The target is a protein from Actinomycetes with a LuxR-type helix-turn-helix (HTH) domain, a fold known for binding DNA. The site is a stretch of helices and connecting loops, where hydrophobic patches lie among charged side chains.

Target sequence: MPAPDGTITPSLSPQEREALLGIARGKTTAETAADMGVSERTVNTHILRIGGKLGTLECAAMVELAYQQHHLDVPDPVDHVVSLPAEQRSILNGLAGGKTIEQIAADEQRPLSDVRRDARRMLRTLGASSAPYAVTRGWQFGLLGPTANPERSRDVAAVAGSA

The binder is a nanobody that starts as: EVQLLESGGGEVQPGGSLRLSCAASGFTSPPLIMSWYRQAPGKQREWVSVILLEGDTAYAESVKGRFTISRDNAKNTLYLQMSSLRAEDTAVYYCTSSLEGFLAVLGNSYYWGQGTLVTVKP

Backbone model:
């Protein structure tokens, strides 16, 4: 969403988009660099520039904004539902919104160790290697994005059951 | 035990300059990422600037051209040279650091200092 003063978000360069795509797919900076044929330092420079353009240093938020603002193509949805408990859903939304795990714990008045444990469980539930990839998985499962209507999602979570 | 201690805050007139320092201790290797955030009264904490171990920097648009981030890896110290200060720069400034890159999985990858207050008087 553009800033209230009418400022628009600058476009990402092709190299910035490619670096962000690697991150969005769960690659490390080293893996992304290898795929792009550049140094890891170059990938980090692209991440810094994306951060300046999008106003965040949190890579999960960069990925979320990239899908929302169409800097990256939205990933193909998956055919099955996943049960994401409320505490894990809250963590996913917080990370996608640019909060750190520490900020989520503080905002929810929960022990940091509990939030970290729930975040690791969230990654496992989503099949994600990292927080930015968890955002991509969230879009694929319909937990994030325009179809992430809270009223629709609550019914799916109740049916999925235990374990 | 990792500790970050900010200093150099104070009161300054508009157009003035301040230099913030952040002494980092307890790290077993130099942090890969060091940054400054700030929080004005009643506002959300916002990112100001970042510097990587190899020297690459980035700045929030509101401070570009007025603030310069630097680090002294031998002293494990982060600096923020602030010039052309404006009333809207009034905030508590926080130092942060991370031993891991931008893609730390979910661990506590950021250490935070206690903050130093900068007041730009009208």
């Amino acid at each position: 969403m553009p800033a209230p003063d009418g400022t628009i978000t600058p476009s990402l360069s092709p190299q910035e988009r490619e670096a962000l795509l690697g991150i969005a797919r769960g690659k490390t900076t080293a893996e992304t660099a290898a795929d792009m044929g550049v140094s890891e330092r170059t990938v980090n420079t692209h991440i810094l520039r994306i951060g300046g353009k999008l106003g965040t240093l949190e890579c999960a938020a960069m990925v979320e904004l990239a899908y929302q603002q169409h800097h990256l193509d939205v990933p193909d949805p998956v055919d099955h539902v996943v049960s994401l408990p409320a505490e894990q859903r809250s963590i996913l939304n917080g990370l996608a919104g640019g909060k750190t795990i520490e900020q989520i714990a503080a905002d929810e008045q929960r022990p940091l160790s509990d939030v970290r444990r729930d975040a690791r469980r969230m990654l496992r539930t989503l099949g994600a290697s990292s927080a930015p990839y968890a955002v991509t998985r969230g879009w694929q499962f319909g937990l994030l994005g325009p179809t992430a209507n809270p009223e629709r999602s609550r019914d799916v979570a109740a049916v999925a059951g235990s374990a | 035990e990792v500790q970050l201690l900010e200093s150099g805050g104070g009161e300054v007139q508009p157009g003035g300059s301040l230099r913030l320092s952040c002494a980092a201790s307890g790290f077993t290797s130099p942090p890969l990422i060091m940054s400054w955030y700030r929080q004005a009264p009643g506002k959300q904490r916002e990112w100001v600037s970042v510097i990587l171990l190899e020297g690459d920097t980035a700045y929030a648009e509101s401070v570009k051209g007025r603030f310069t981030i630097s680090r002294d890896n031998a002293k494990n110290t982060l600096y923020l040279q602030m010039s052309s200060l404006r009333a809207e720069d009034t905030a508590v400034y926080y130092c942060t650091s991370s031993l891991e890159g931008f893609l730390a999985v979910l661990g506590n990858s950021y250490y935070w200092g206690q903050g130093t207050l900068v007041t730009v008087k009208p």

Residues are numbered sequentially along each chain, not by an antibody scheme. At the outset, the binder's framework residue W47 and its second binding loop, CDR2, face the target between R41 and L57. Its CDR3 loop reaches to target residues including I23, C59, A119 and L123. All structures and binding effects here are model predictions, not experimental findings.

## Step 1: L52Q and T57W

Judged against the starting design, these CDR2 swaps confer no change in predicted binding. Binder L52 rests against target N44 and L48, while glutamine keeps the L48 contact and hydrogen-bonds to target T45, perhaps an even trade. Binder position 57 only grazes L48 as either residue. The starting design remains the current lead.

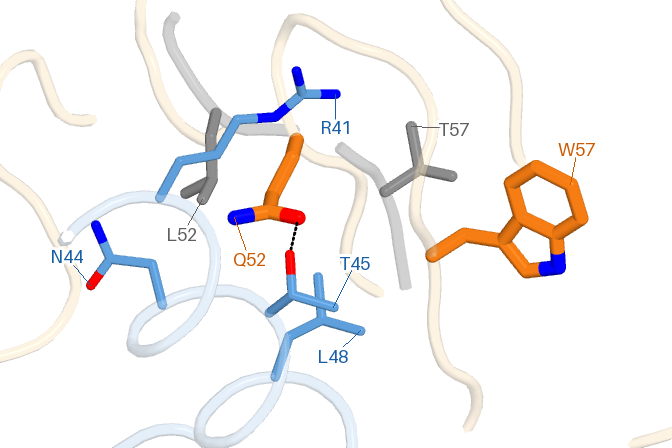
L52Q and T57W near target R41, N44, T45 and L48, with old side chains in gray, new ones in orange and target residues in blue. The close-ups each come from a single predicted structure, whose polar contacts are dashed; a bond that most other predictions lack is treated as absent in the text.

## Step 2: L52E and F102L

This variant's predicted grip on the target is tighter than before. Binder E52 still lies against target L48 but leaves N44. In CDR3, L102 keeps the phenylalanine's contacts with target I47 and L48 and adds N44, while neighboring L103 picks up target P132. The smaller leucine may fit this helix better, though neither swap is tested alone. Both carry forward.

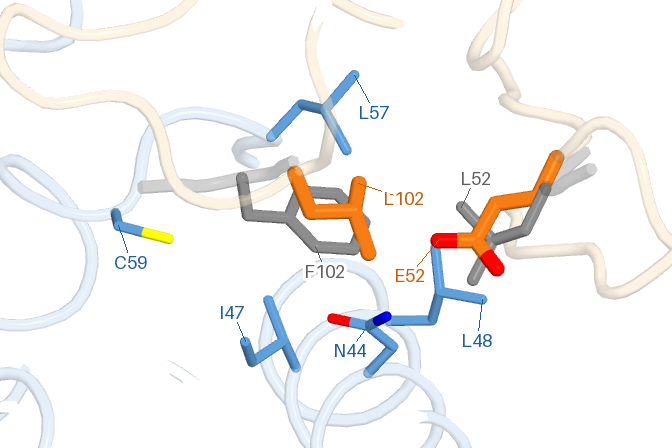
L52E and F102L beside target N44, I47, L48, L57 and C59.

## Step 3: L106A and S109G

With L106A and S109G, computed binding comes out far weaker than for the current lead. In the lead's CDR3, L106 nestles against target A119, R120 and L123, and S109 hydrogen-bonds to target E102 and R116. The variant cannot be placed reliably on the target. Stripping away a hydrophobic anchor and a hydroxyl together probably leaves too little to hold the loop, and the pair is dropped.

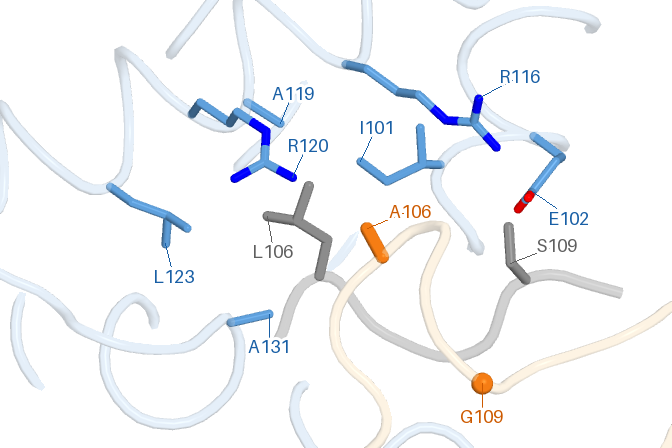
L106A and S109G with target E102, R116, A119, R120 and L123.

## Step 4: E100S

The E100S variant shows poorer predicted binding. This CDR3 position makes no lasting target contact as either residue. Further along the loop, S109 loses its hydrogen bond to target R116, while N108 gains bonds to target L57 and E58. The contacts give no clear explanation, although an indirect effect on loop shape is possible. The binder keeps E100.

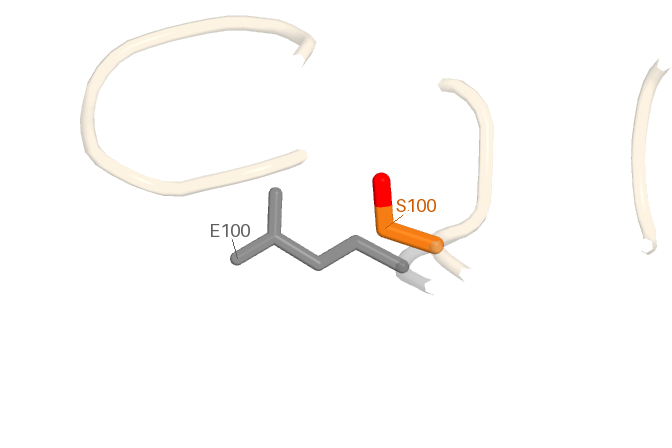
E100S, with no target residue near enough to draw.

## Step 5: N108P

The binder bearing N108P is predicted to stick better than the current lead. In CDR3, the backbone of N108 hydrogen-bonds to target E58, whereas proline only brushes target E58 and E102. Elsewhere, binder E52 gains a hydrogen bond to target N44 and binder E61 meets target P10, though binder L102 and L103 shed some packing. Proline restricts the backbone, so it may hold the loop in a useful shape. N108P joins the lead.

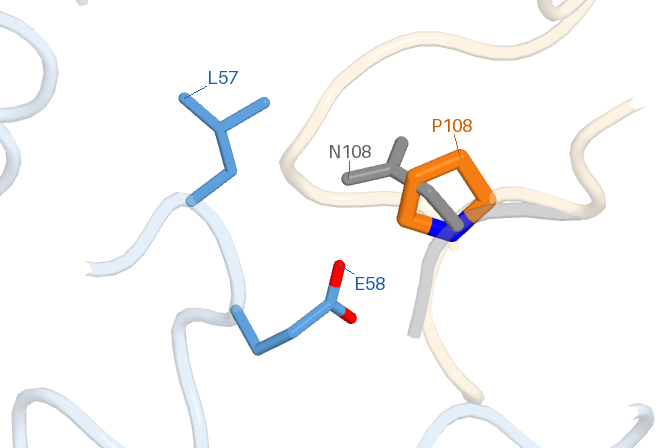
N108P next to target L57 and E58.

## Step 6: D56K and S109Q

With D56K and S109Q, affinity is expected to stay put. In CDR2, D56 forms a salt bridge with target R41, while lysine merely skims target T45 and L48. Binder Q109 keeps the hydrogen bond to target R116 but loses the one to E102. These polar links may be worth little on balance, since water competes for them. The lead is unchanged.

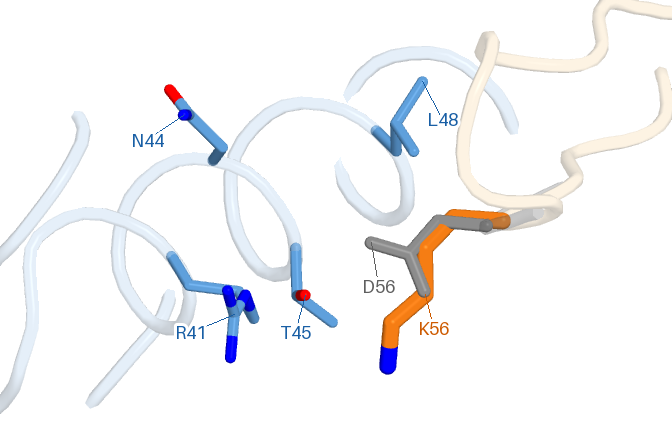
D56K near target R41, N44, T45 and L48.

## Step 7: D56Y and A58F

Judged against the current lead, these CDR2 swaps confer greatly diminished binding in the model. Binder Y56 replaces the salt bridge to target R41 with packing and a hydrogen bond. Binder A58 sits against target L48, and phenylalanine extends to R49 as well. Meanwhile, binder E52 and E61 lose their links to target N44 and P10. The rings may be too bulky for the nanobody to seat properly, and neither is kept.

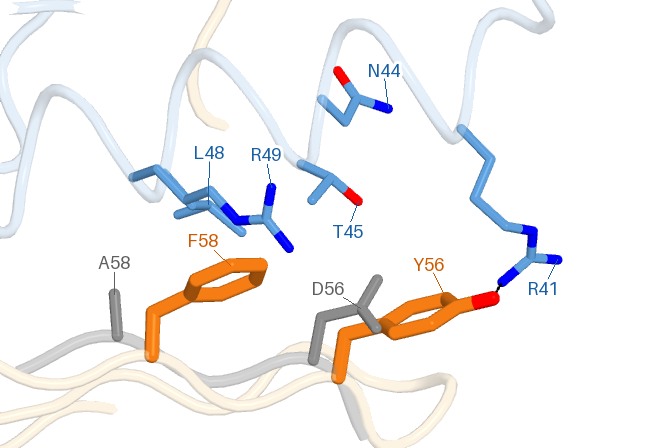
D56Y and A58F with target R41, N44, T45, L48 and R49.

## Step 8: S35F and S109H

This variant's modelled grip is far looser than before. In CDR1, S35 hardly reaches target L57, while phenylalanine presses against it. Binder H109 bonds to target E102 but no longer to R116. Despite some new contacts elsewhere, binder W47 loses target T56 and binder E52 loses its bond to target N44. Crowding around L57 is a plausible cause, but the swaps are not separated. Both are discarded.

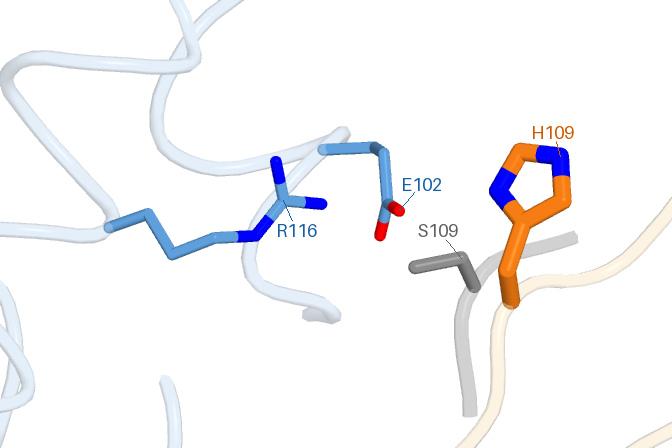
S109H beside target E102 and R116.

## Step 9: V105P

With V105P, predicted binding comes out about equal to the current lead. This CDR3 residue hydrogen-bonds to target A131 backbone to backbone, and proline preserves that link. It adds packing against target S130, perhaps offset as binder E61 leaves target P10 and binder S109 loses its bond to target E102. The lead retains valine.

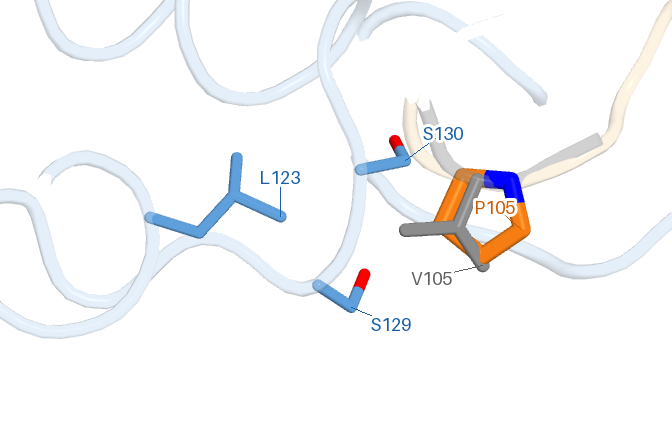
V105P near target L123, S129 and S130.

## Step 10: S109Y

The S109Y variant shows essentially unchanged binding in the model. Serine's hydrogen bonds to target E102 and R116 give way to a ring lying against target E102 and L112. Packing seems able to stand in for polar contacts here, without any advantage, so the swap is not adopted.

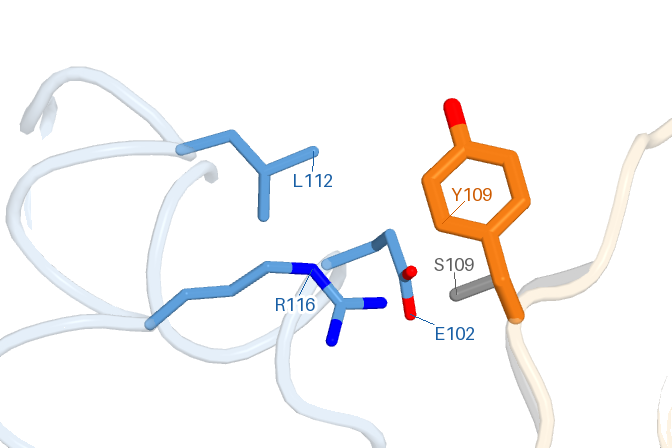
S109Y with target E102, L112 and R116.

## Step 11: T57W and A58Y

The binder bearing T57W and A58Y is predicted to stick far worse than the current lead. Binder W57 loses threonine's faint touch on target L48. Binder Y58 keeps alanine's contact with L48 and adds hydrogen bonds to target T45 and R49, but nearby E52 and D56 lose their links to target N44 and R41. T57W is tolerated in step 1, so suspicion falls on bulk at binder position 58, echoing step 7. The lead stands.

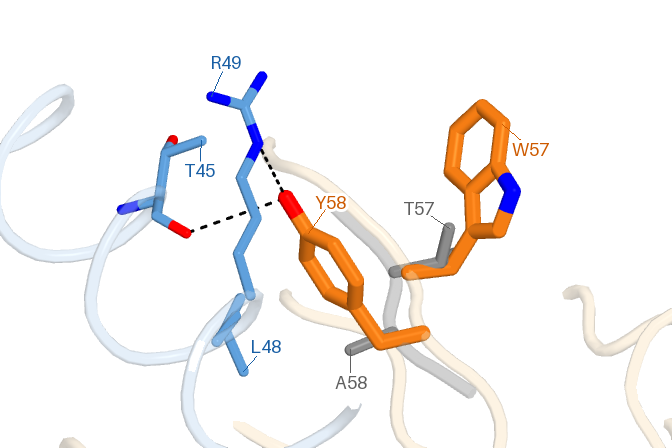
T57W and A58Y beside target T45, L48 and R49.

## Step 12: V50F and T57I

With V50F and T57I, affinity is expected to fall sharply. In the lead's CDR2, V50 sits against target L57, and T57 only grazes target L48. The variant has no dependable bound pose, so its contacts are unknown. A ring may simply not fit where valine does. Neither swap carries forward.

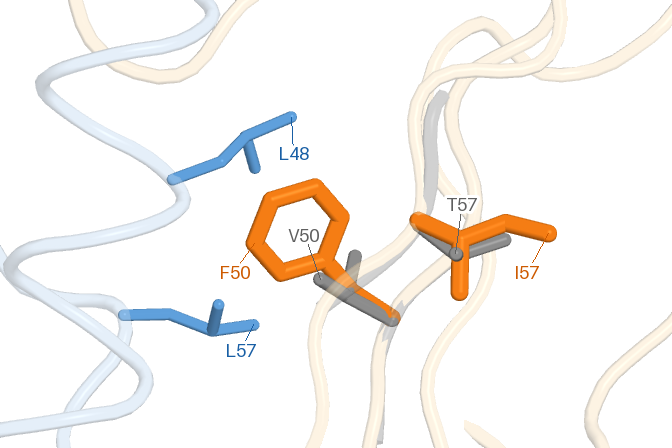
V50F and T57I laid onto the earlier design's pose, near target L48 and L57.

## Step 13: V50L

Judged against the current lead, V50L confers diminished predicted binding. Leucine keeps valine's contact with target L57 and also reaches L48. However, binder L102 comes off L57, and binder E52 and E61 lose their links to target N44 and P10. Even one extra carbon appears to disturb the surrounding fit, so valine stays.

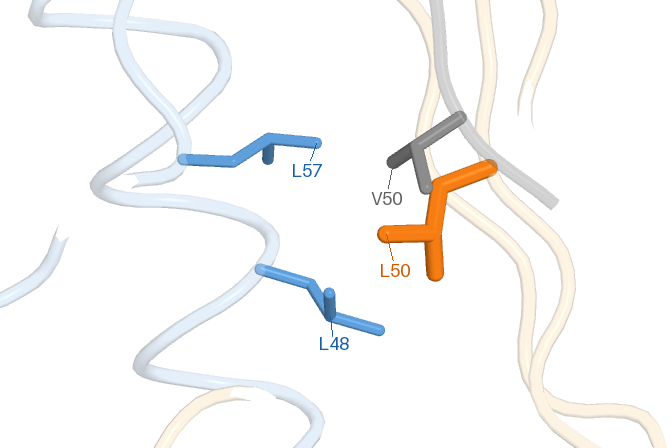
V50L with target L48 and L57.

## Step 14: V105T and L106W

This variant's predicted grip is much looser than before. Binder T105 preserves the backbone bond to target A131. Binder L106 touches target A119 and L123, and tryptophan spreads further, onto residues including L95, I101 and M122. Yet binder E52 and S109 lose hydrogen bonds to target N44 and R116. The large ring may act as a wedge, touching more of the target while fitting it less well. The pair is set aside.

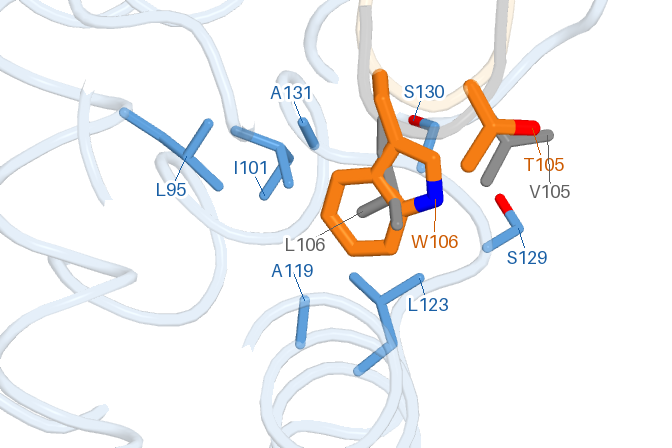
V105T and L106W among target L95, I101, A119, L123 and A131.

## Step 15: S109R

With S109R, computed binding comes out level with the current lead. Arginine gives up serine's hydrogen bonds and lies against target R116, bringing like charges together. The packing may offset the repulsion, or water may screen it. The lead keeps serine.

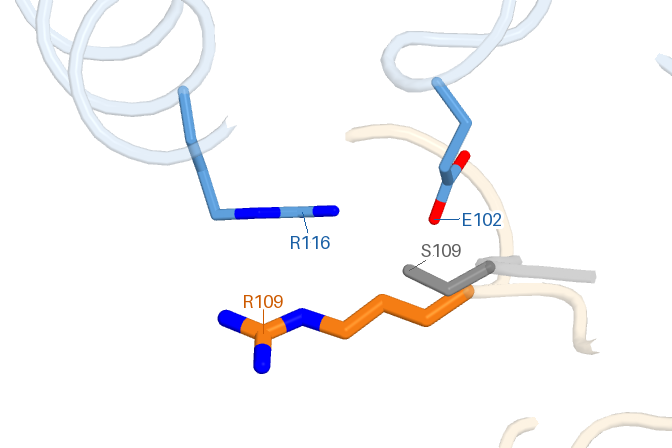
S109R near target E102 and R116.

## Step 16: E54W

The E54W variant shows unchanged predicted binding. In CDR2, E54 forms a salt bridge with target R41, and tryptophan rests against that same residue. Arginine can partner either an acid or an aromatic ring, which may explain the even exchange. The swap is not retained.

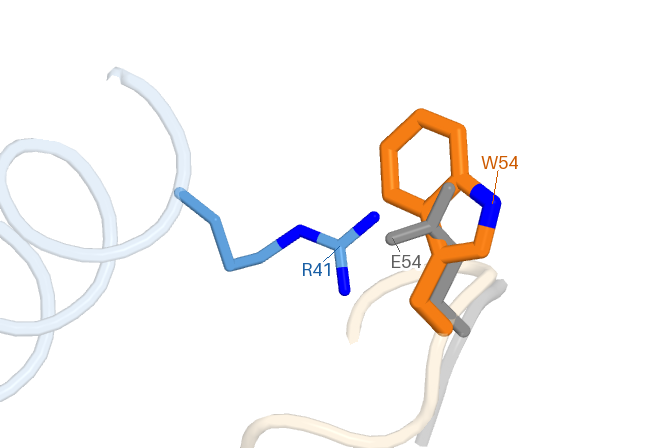
E54W beside target R41.

## Step 17: A58G and V105P

The binder bearing A58G and V105P is predicted to stick better than the current lead. Glycine gives up most of alanine's contact with target L48, and proline maintains the backbone bond to target A131. Binder E61 gains a backbone hydrogen bond with target G52. V105P alone is neutral in step 9, which points to A58G, by itself or together with the proline. Removing the side chain may let the nanobody settle closer to the helix. Both swaps enter the lead.

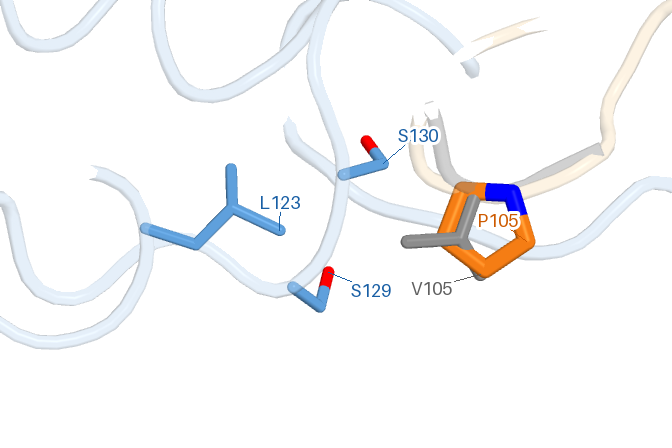
V105P with target L123, S129 and S130.

## Step 18: V50Y and L106F

With V50Y and L106F, affinity is expected to drop steeply. Binder Y50 adds target L48 to valine's contact with L57, and binder F106 extends beyond target A119 and L123 to L95, I101 and R120. The nanobody shifts on the target, losing its hydrogen bond to N44, and binder D56 switches its salt bridge from target R41 to R49. Excess bulk is again the likely cause, and the lead holds.

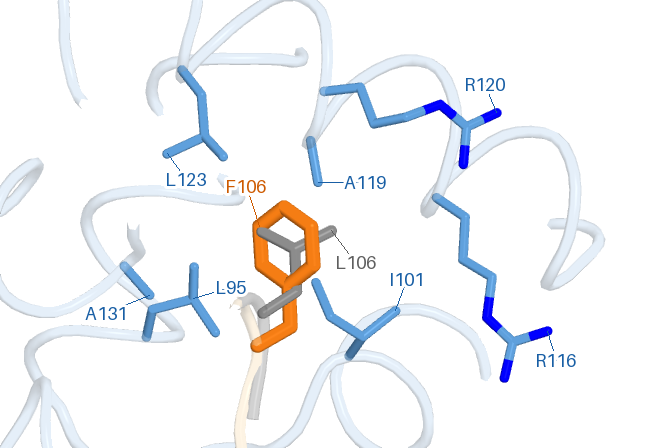
L106F among target L95, I101, A119, R120 and L123.

## What this target wants

The best design comes from step 17 and carries L52E, A58G, F102L, V105P and N108P. It is predicted to bind far better than the start, with a confidently modelled interface.

Final sequence: EVQLLESGGGEVQPGGSLRLSCAASGFTSPPLIMSWYRQAPGKQREWVSVIELEGDTGYAESVKGRFTISRDNAKNTLYLQMSSLRAEDTAVYYCTSSLEGLLAPLGPSYYWGQGTLVTVKP

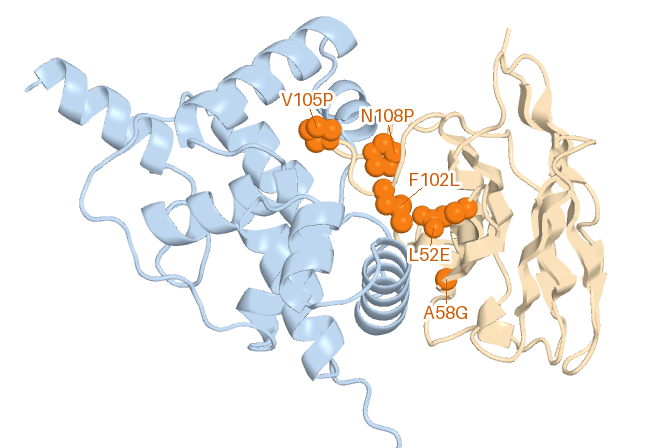
The final complex, with the target in pale blue, the binder in pale orange and side chains that differ from the start as orange spheres.

The predictions favor closely fitting hydrophobic contacts. Binder W47, V50 and L102 gather around target L57, binder L103 covers target I23 and C59, and binder L106 meets target A119 and L123. Valine fares best at binder position 50 and leucine at 106, although every alternative at 106 comes paired with another swap.

Around those anchors, the predictions favor a binder with glycine at 58, proline at 108 and glutamate retained at 100, all positions with little direct contact. Binder E52 and Y110 hydrogen-bond to target N44 and E58, while binder E61 and P105 supply backbone links. Binder positions 54, 56 and 109 appear more forgiving, each accepting quite different chemistry in at least one variant.

The main thing to avoid is added bulk where the fit is already close. Every variant with an aromatic ring at binder position 35, 50, 58 or 106 is predicted to bind far worse, even when that ring touches more of the target.